Biochemist: Which surface of this bacterial lysozyme does the binder cover, and what are the starting sequences?

Structural biologist: It covers a mostly helical patch and the adjoining loops. Nothing here is assayed: every structure and every effect on binding is a model's prediction.

Target: MKISESGINKLKNYEGLKLKAYPDPATGAAPWTIGYGHTKGVESGQVITTQQAEEFLHQDFIPVYAAIQQLVKVPLTQGQFDALCSLIFNLGIGNFTHSTLLKKLNTGDYQGAAKEFVKWNSVNGKELVALRMRSESAQKTFLSIT

Starting minibinder: QDDDYDYLLDNVTFTYKGKKYSAQYFGLYNKKTGEIEYADTPKESNLPKDVEKYLLKQLKKYALEAVKAQ

Backbone model:
Amino acid sequence: MKISESGINKLKNYEGLKLKAYPDPATGAAPWTIGYGHTKGVESGQVITTQQAEEFLHQDFIPVYAAIQQLVKVPLTQGQFDALCSLIFNLGIGNFTHSTLLKKLNTGDYQGAAKEFVKWNSVNGKELVALRMRSESAQKTFLSIT
Amino acid sequence: QDDDYDYLLDNVTFTYKGKKYSAQYFGLYNKKTGEIEYADTPKESNLPKDVEKYLLKQLKKYALEAVKAQ
Repeated sequence: MKISESGINKLKNYEGLKLKAYPDPATGAAPWTIGYGHTKGVESGQVITTQQAEEFLHQDFIPVYAAIQQLVKVPLTQGQFDALCSLIFNLGIGNFTHSTLLKKLNTGDYQGAAKEFVKWNSVNGKELVALRMRSESAQKTFLSIT
Repeated sequence: QDDDYDYLLDNVTFTYKGKKYSAQYFGLYNKKTGEIEYADTPKESNLPKDVEKYLLKQLKKYALEAVKAQ
């Protein structure tokens, strides 16, 4: 199962596109970011095309799909799959693996799992509007009938 | 719908300069060709840079050995 076209387009809108590597604001250097939130192997001064950004995004979903396939023990609709993809892309597989969301989901508690989405809205104890909006969108997608 | 691929998420142990390491990796195994089309460490990986560089050069080989050993 793969993220839908609608799901990937929403994620692209939240991540934004950068064709020139830019530094982590906390370090002023590495990890560097390029494309649609891609950090793995990115170097200072790197420049890519839009097509290369698409390839990085495709490659960055491989571990997301692997994590869902390995860790989720219950059936998923396409909307639920897309929502999990967006969440894991943002959180990383480590945070998803140990999440209360995953625990509730694997007991068949889809409603309880849905409520966990909106808890991912803060950095260093401070809520960010962008993270809240992103997590609310993922929750809505998870609860959709499709 | 693509039955031709397995998505891999696993751990590998290996030796570099006489020291033993363990790391998580992910990959894309093509069941029709019998090849690892892509393999990498997750962005959360905390390996020393020289160790990670060594691992990435070997990673498709290690992933393939793991798939064949199942």

The binder's strands lie across target Ile62, Pro63 and Ala66, while one of its loops reaches target Lys40 and Ile93. This design is our first reference, the one to beat.

Biochemist: What does p.Tyr7Phe + p.Glu44Tyr do to it?

Structural biologist: The pair is predicted to be deleterious. In the reference, binder Tyr7 rests against target Tyr65 and Ala66, and binder Glu44 hydrogen-bonds to the target's Ile93 backbone. The variant has no reliable pose, so either the missing hydroxyl or the missing carboxylate could matter.

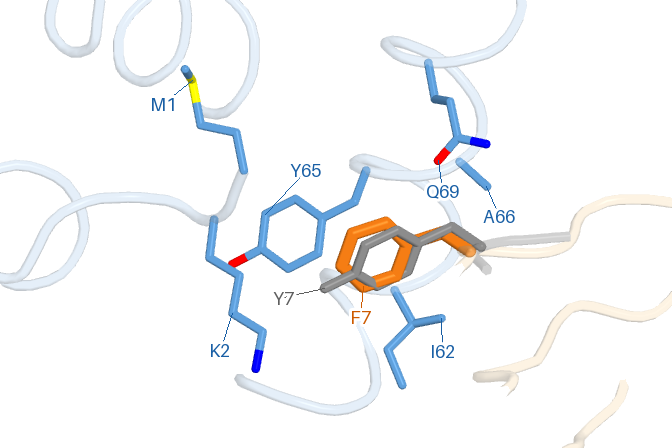
Binder p.Tyr7Phe near target Tyr65 and Ala66, with the old side chain gray, the new one orange and target residues blue. Only one of the repeated predictions is pictured each time, with dashes for its possible hydrogen bonds; the description keeps to bonds found in a majority of the models.

Biochemist: And p.Phe26Trp + p.Asp40Glu?

Structural biologist: The prediction is strongly deleterious. Binder Phe26, on the second strand, covers target Ile62 and Pro63, and binder Asp40, on the third, forms a salt bridge with target Lys40. Both side chains grow, perhaps too much, and the docking becomes uncertain.

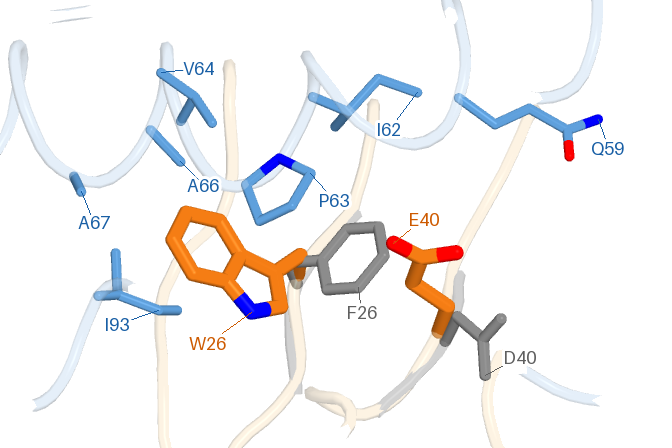
p.Phe26Trp + p.Asp40Glu, overlaid on the reference pose near target Ile62 and Pro63.

Biochemist: What about p.Tyr7Phe + p.Gly27Ala?

Structural biologist: This is predicted to be deleterious, with no dependable pose. Binder Gly27 only grazes target Ile62. Both variants with Phe7 fare worse, hinting that the tyrosine hydroxyl helps, though neither isolates it.

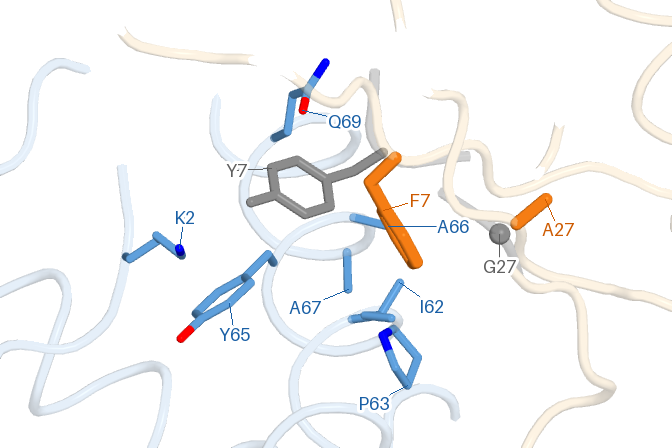
p.Tyr7Phe + p.Gly27Ala, overlaid on the reference pose near target Ile62, Tyr65 and Ala66.

Biochemist: How does p.Phe26Gln + p.Asp40Glu fare?

Structural biologist: It is predicted to be strongly deleterious. Polar glutamine plausibly covers target Ile62 and Pro63 less well than a ring, but the longer acid may contribute, and no clear pose separates them.

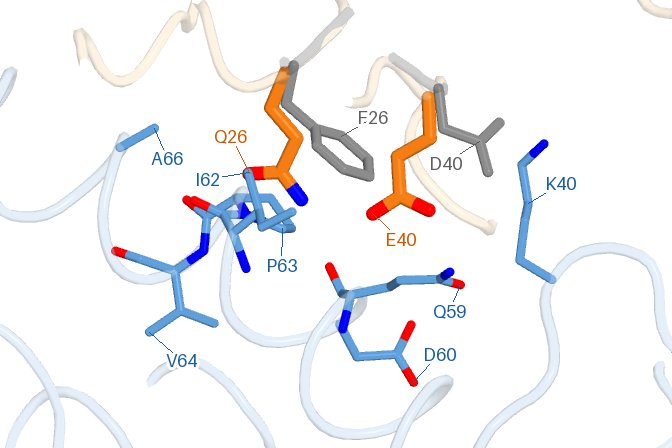
p.Phe26Gln + p.Asp40Glu, overlaid on the reference pose near target Lys40, Ile62 and Pro63.

Biochemist: And p.Thr41Phe + p.Leu56Arg?

Structural biologist: A strongly deleterious effect is predicted, with no settled pose. Binder Thr41, in the loop, hydrogen-bonds to target Lys40, which binder Leu56 brushes from the helix. Phenylalanine removes the hydroxyl, and arginine may repel that lysine.

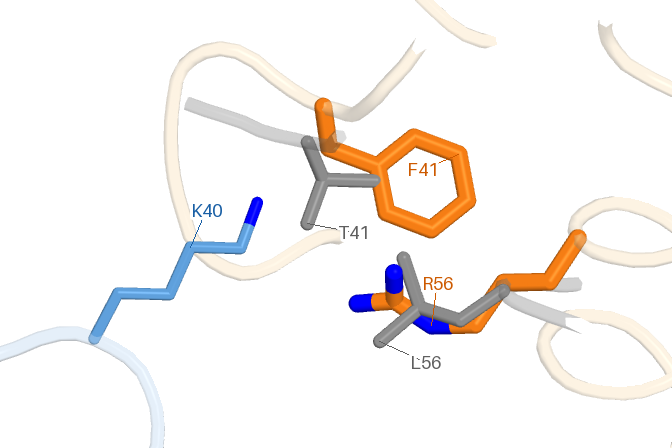
p.Thr41Phe + p.Leu56Arg beside target Lys40.

Biochemist: What happens with p.Gly34Lys?

Structural biologist: It is predicted to be neutral. This third-strand position makes no lasting target contact with either residue, which may explain the tolerance. The reference keeps glycine.

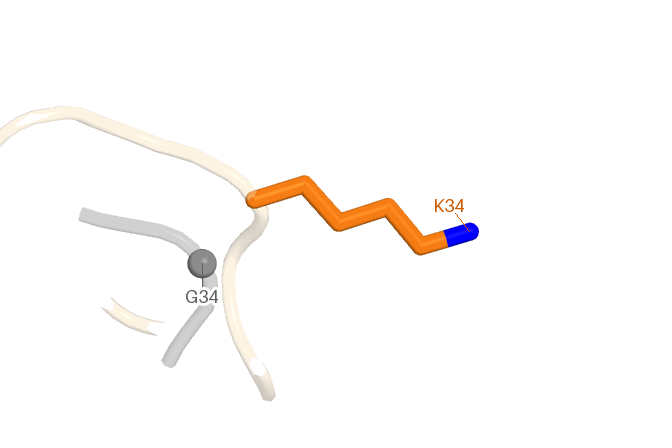
p.Gly34Lys, with no target residue close enough to draw.

Biochemist: What about p.Asp40Gln + p.Glu44His?

Structural biologist: Together they are predicted to be strongly deleterious. The binder gives up the acid paired with target Lys40 and the one bonded to the target's Ile93 backbone. Either loss could explain the unresolved pose.

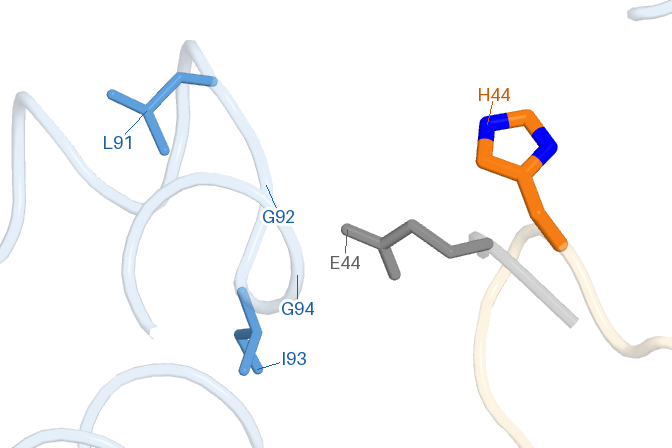
p.Glu44His near target Gly92, Ile93 and Gly94.

Biochemist: And p.Tyr7Val + p.Tyr38Leu?

Structural biologist: The model predicts a strongly deleterious result, without a trustworthy pose. Binder Tyr7 lies against target Tyr65 and Ala66, and binder Tyr38, on the third strand, against target Gln59 and Ile62. Shorter, purely nonpolar side chains may not reach these partners.

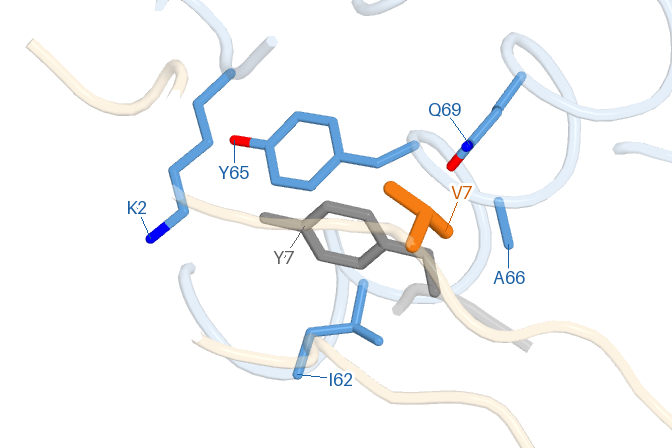
p.Tyr7Val near target Tyr65 and Ala66.

Biochemist: How about p.Phe26Leu + p.Glu52Asp?

Structural biologist: That is also predicted to be strongly deleterious. Leucine removes the flat face over target Ile62 and Pro63, while aspartate shortens a helix side chain that forms a salt bridge with target Lys40. With the pose uncertain, both are suspects.

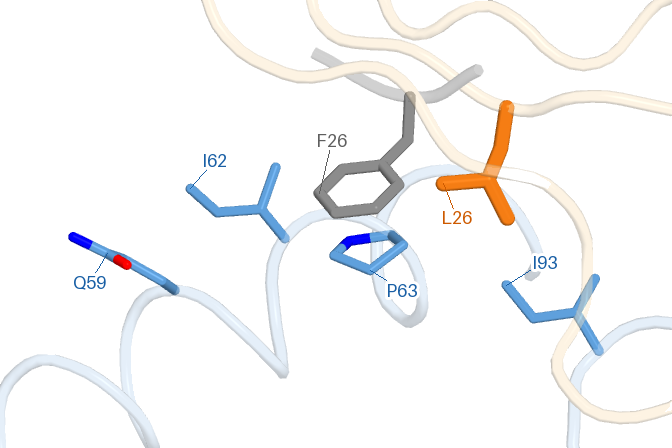
p.Phe26Leu near target Ile62 and Pro63.

Biochemist: What does p.Phe26Met do alone?

Structural biologist: Even alone it is predicted to be strongly deleterious, and the binder finds no clear placement. Methionine is hydrophobic but flexible, so target Ile62 and Pro63 seem to favor a rigid ring of phenylalanine's size.

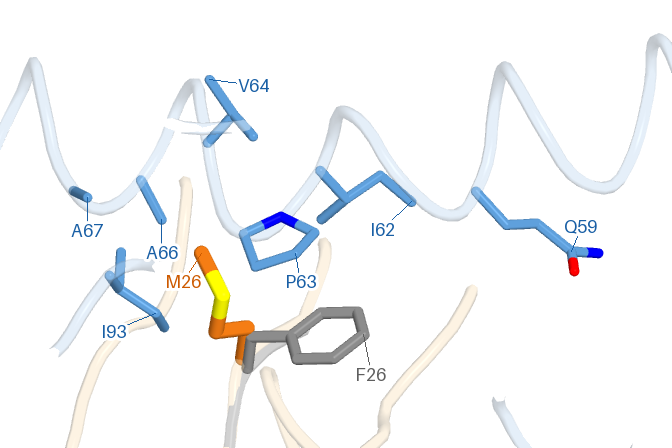
p.Phe26Met, overlaid on the reference pose near target Ile62 and Pro63.

Biochemist: And p.Tyr38Lys?

Structural biologist: This is predicted to be beneficial and becomes the reference. The tyrosine leans on target Gln59 and Ile62; lysine keeps the Ile62 contact and hydrogen-bonds to Gln59. A long hydrocarbon stem with a polar tip seems to suit that mixed surface.

Elsewhere, binder Tyr7 gains target Gln69 and takes over from binder Leu9 in a backbone hydrogen bond to target Gln70. Leu9 reaches target Leu71, and binder Glu52 loses its salt bridge.

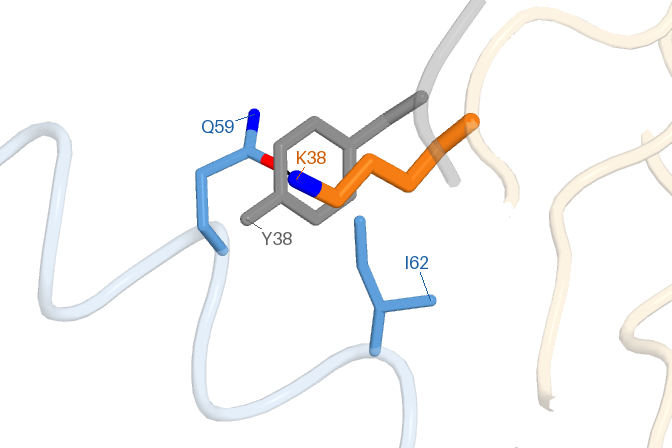
p.Tyr38Lys beside target Gln59 and Ile62.

Biochemist: What does p.Asp2Ile + p.Asp40Gln do from there?

Structural biologist: It is predicted to be strongly deleterious, leaving the pose undefined. Binder Asp2 lightly touches target Lys2, and binder Asp40 pairs with target Lys40. Removing both acids probably weakens the attraction to those lysines.

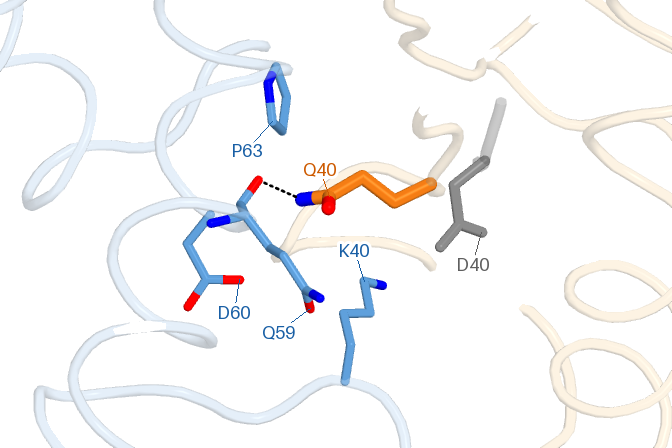
p.Asp40Gln near target Lys40 and Gln59.

Biochemist: And p.Leu9Met?

Structural biologist: The predicted effect is strongly deleterious. Binder Leu9, on the first strand, nestles among target Ala66, Gln70, Leu71 and Ile93. Methionine gives no convincing pose, suggesting that leucine's compact, branched shape matters here.

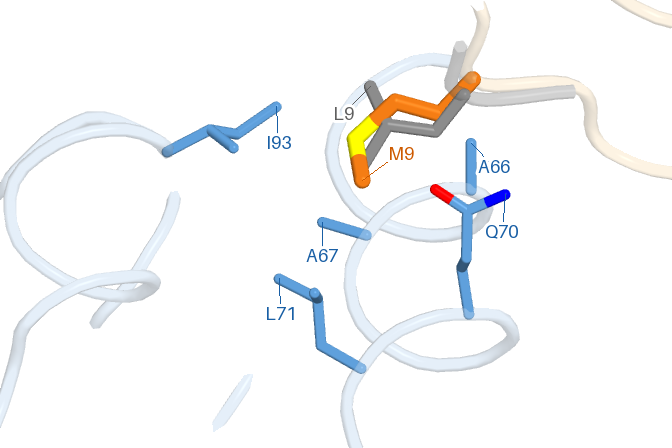
p.Leu9Met near target Ala66, Gln70, Leu71 and Ile93.

Biochemist: What about its neighbor, p.Leu8Ile?

Structural biologist: That is predicted to be neutral, so the reference stands. Either side chain only skims target Ala66. Binder Tyr7 loses its backbone hydrogen bond to target Gln70, at no evident cost.

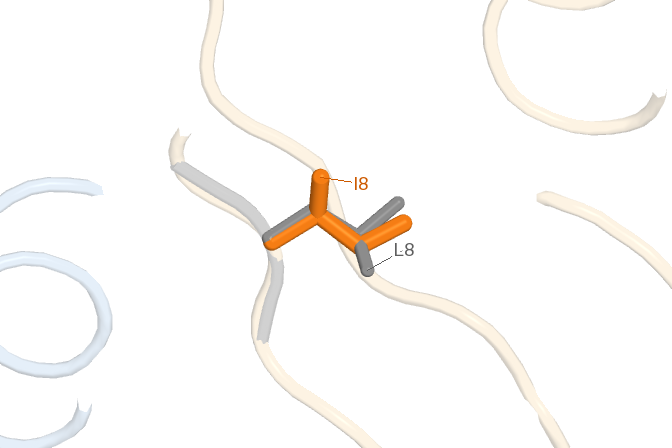
p.Leu8Ile, with no target residue close enough to draw.

Biochemist: How does p.Asp10Gly + p.Leu56Val fare?

Structural biologist: The pair is predicted to be beneficial, and both enter the reference. Neither position, one in the first strand and one in the helix, holds a steady target contact before or after, so direct contacts do not explain it. Binder Gln24 now meets target Ile93 as binder Leu9 leaves it, and binder Glu52 regains target Lys40, perhaps through a small repositioning.

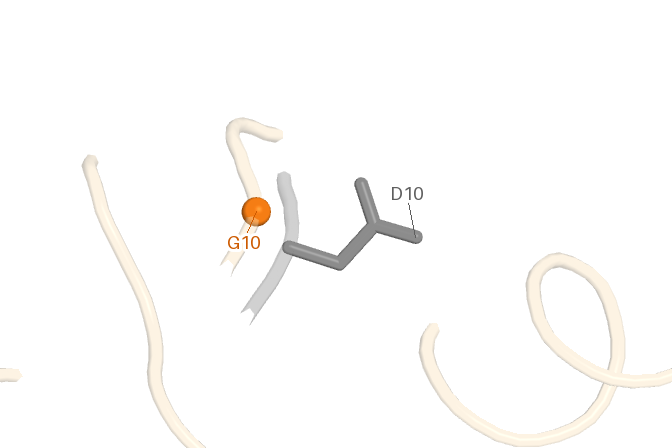
p.Asp10Gly, with no target residue close enough to draw.

Biochemist: And p.Leu8Ile + p.Phe26Tyr?

Structural biologist: A beneficial effect is predicted, making this the reference. Binder Ile8 still grazes target Ala66, though no longer Gln70, and binder Tyr26 covers target Ile62 and Pro63 as phenylalanine does. The neutral result for p.Leu8Ile in an earlier background points tentatively to the tyrosine, but no new contact explains the gain.

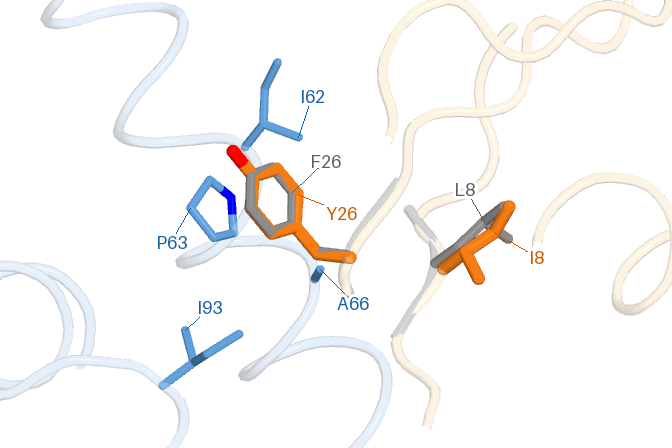
p.Leu8Ile + p.Phe26Tyr near target Ile62, Pro63 and Ala66.

Biochemist: What about p.Tyr7Leu + p.Asp40Lys?

Structural biologist: It is predicted to be strongly deleterious, with no stable placement. Binder Tyr7 by now spans target Ile62, Tyr65, Ala66 and Gln69, a breadth leucine probably cannot match. The other substitution turns the salt-bridge partner of target Lys40 into a like charge, which should repel it.

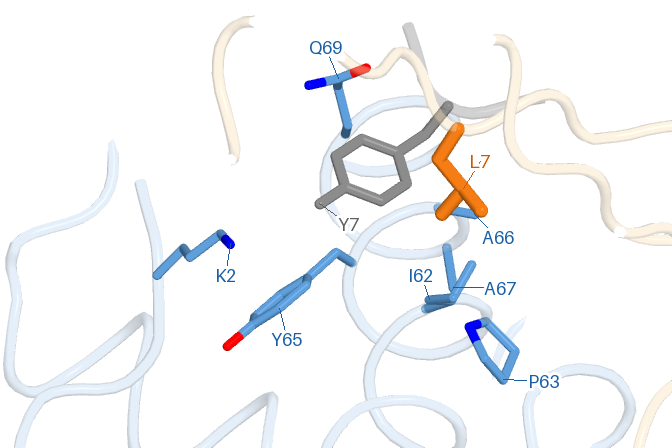
p.Tyr7Leu, overlaid on the reference pose near target Ile62, Tyr65, Ala66 and Gln69.

Biochemist: Which design comes out best overall?

Structural biologist: The one carrying p.Leu8Ile + p.Asp10Gly + p.Phe26Tyr + p.Tyr38Lys + p.Leu56Val. It is predicted to be far better than the start, with a confidently modelled interface.

Its sequence: QDDDYDYILGNVTFTYKGKKYSAQYYGLYNKKTGEIEKADTPKESNLPKDVEKYLVKQLKKYALEAVKAQ

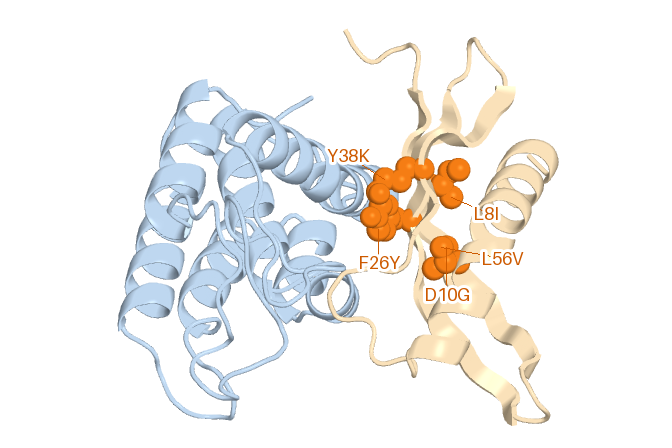
The whole final complex, with the target pale blue, the binder pale orange and side chains that differ from the start as orange spheres.

Biochemist: So what does this target want from a binder?

Structural biologist: The predictions favor shaped hydrophobic contacts along the target's helix: tyrosine or phenylalanine at binder position 26 over Ile62 and Pro63, leucine at 9 against Gln70 and Leu71, and tyrosine at 7 across Tyr65 and Ala66. Lysine is favored at binder position 38, beside target Gln59 and Ile62, although its hydrogen bond is absent from the final model.

Around that patch, binder Asp40, Thr41 and Glu52 engage target Lys40, binder Asp2 pairs with target Lys2, and binder Lys43 and Glu44 bond to the target backbone at Phe89, Ile93 and Gly94. Binder Gln24 and Pro42 cover target Ile93.

The clearest thing to avoid is methionine at binder position 9 or 26. The predictions also disfavor replacing binder Tyr7, altering the acids or putting positive charge near target Lys40, though that evidence comes only from paired substitutions.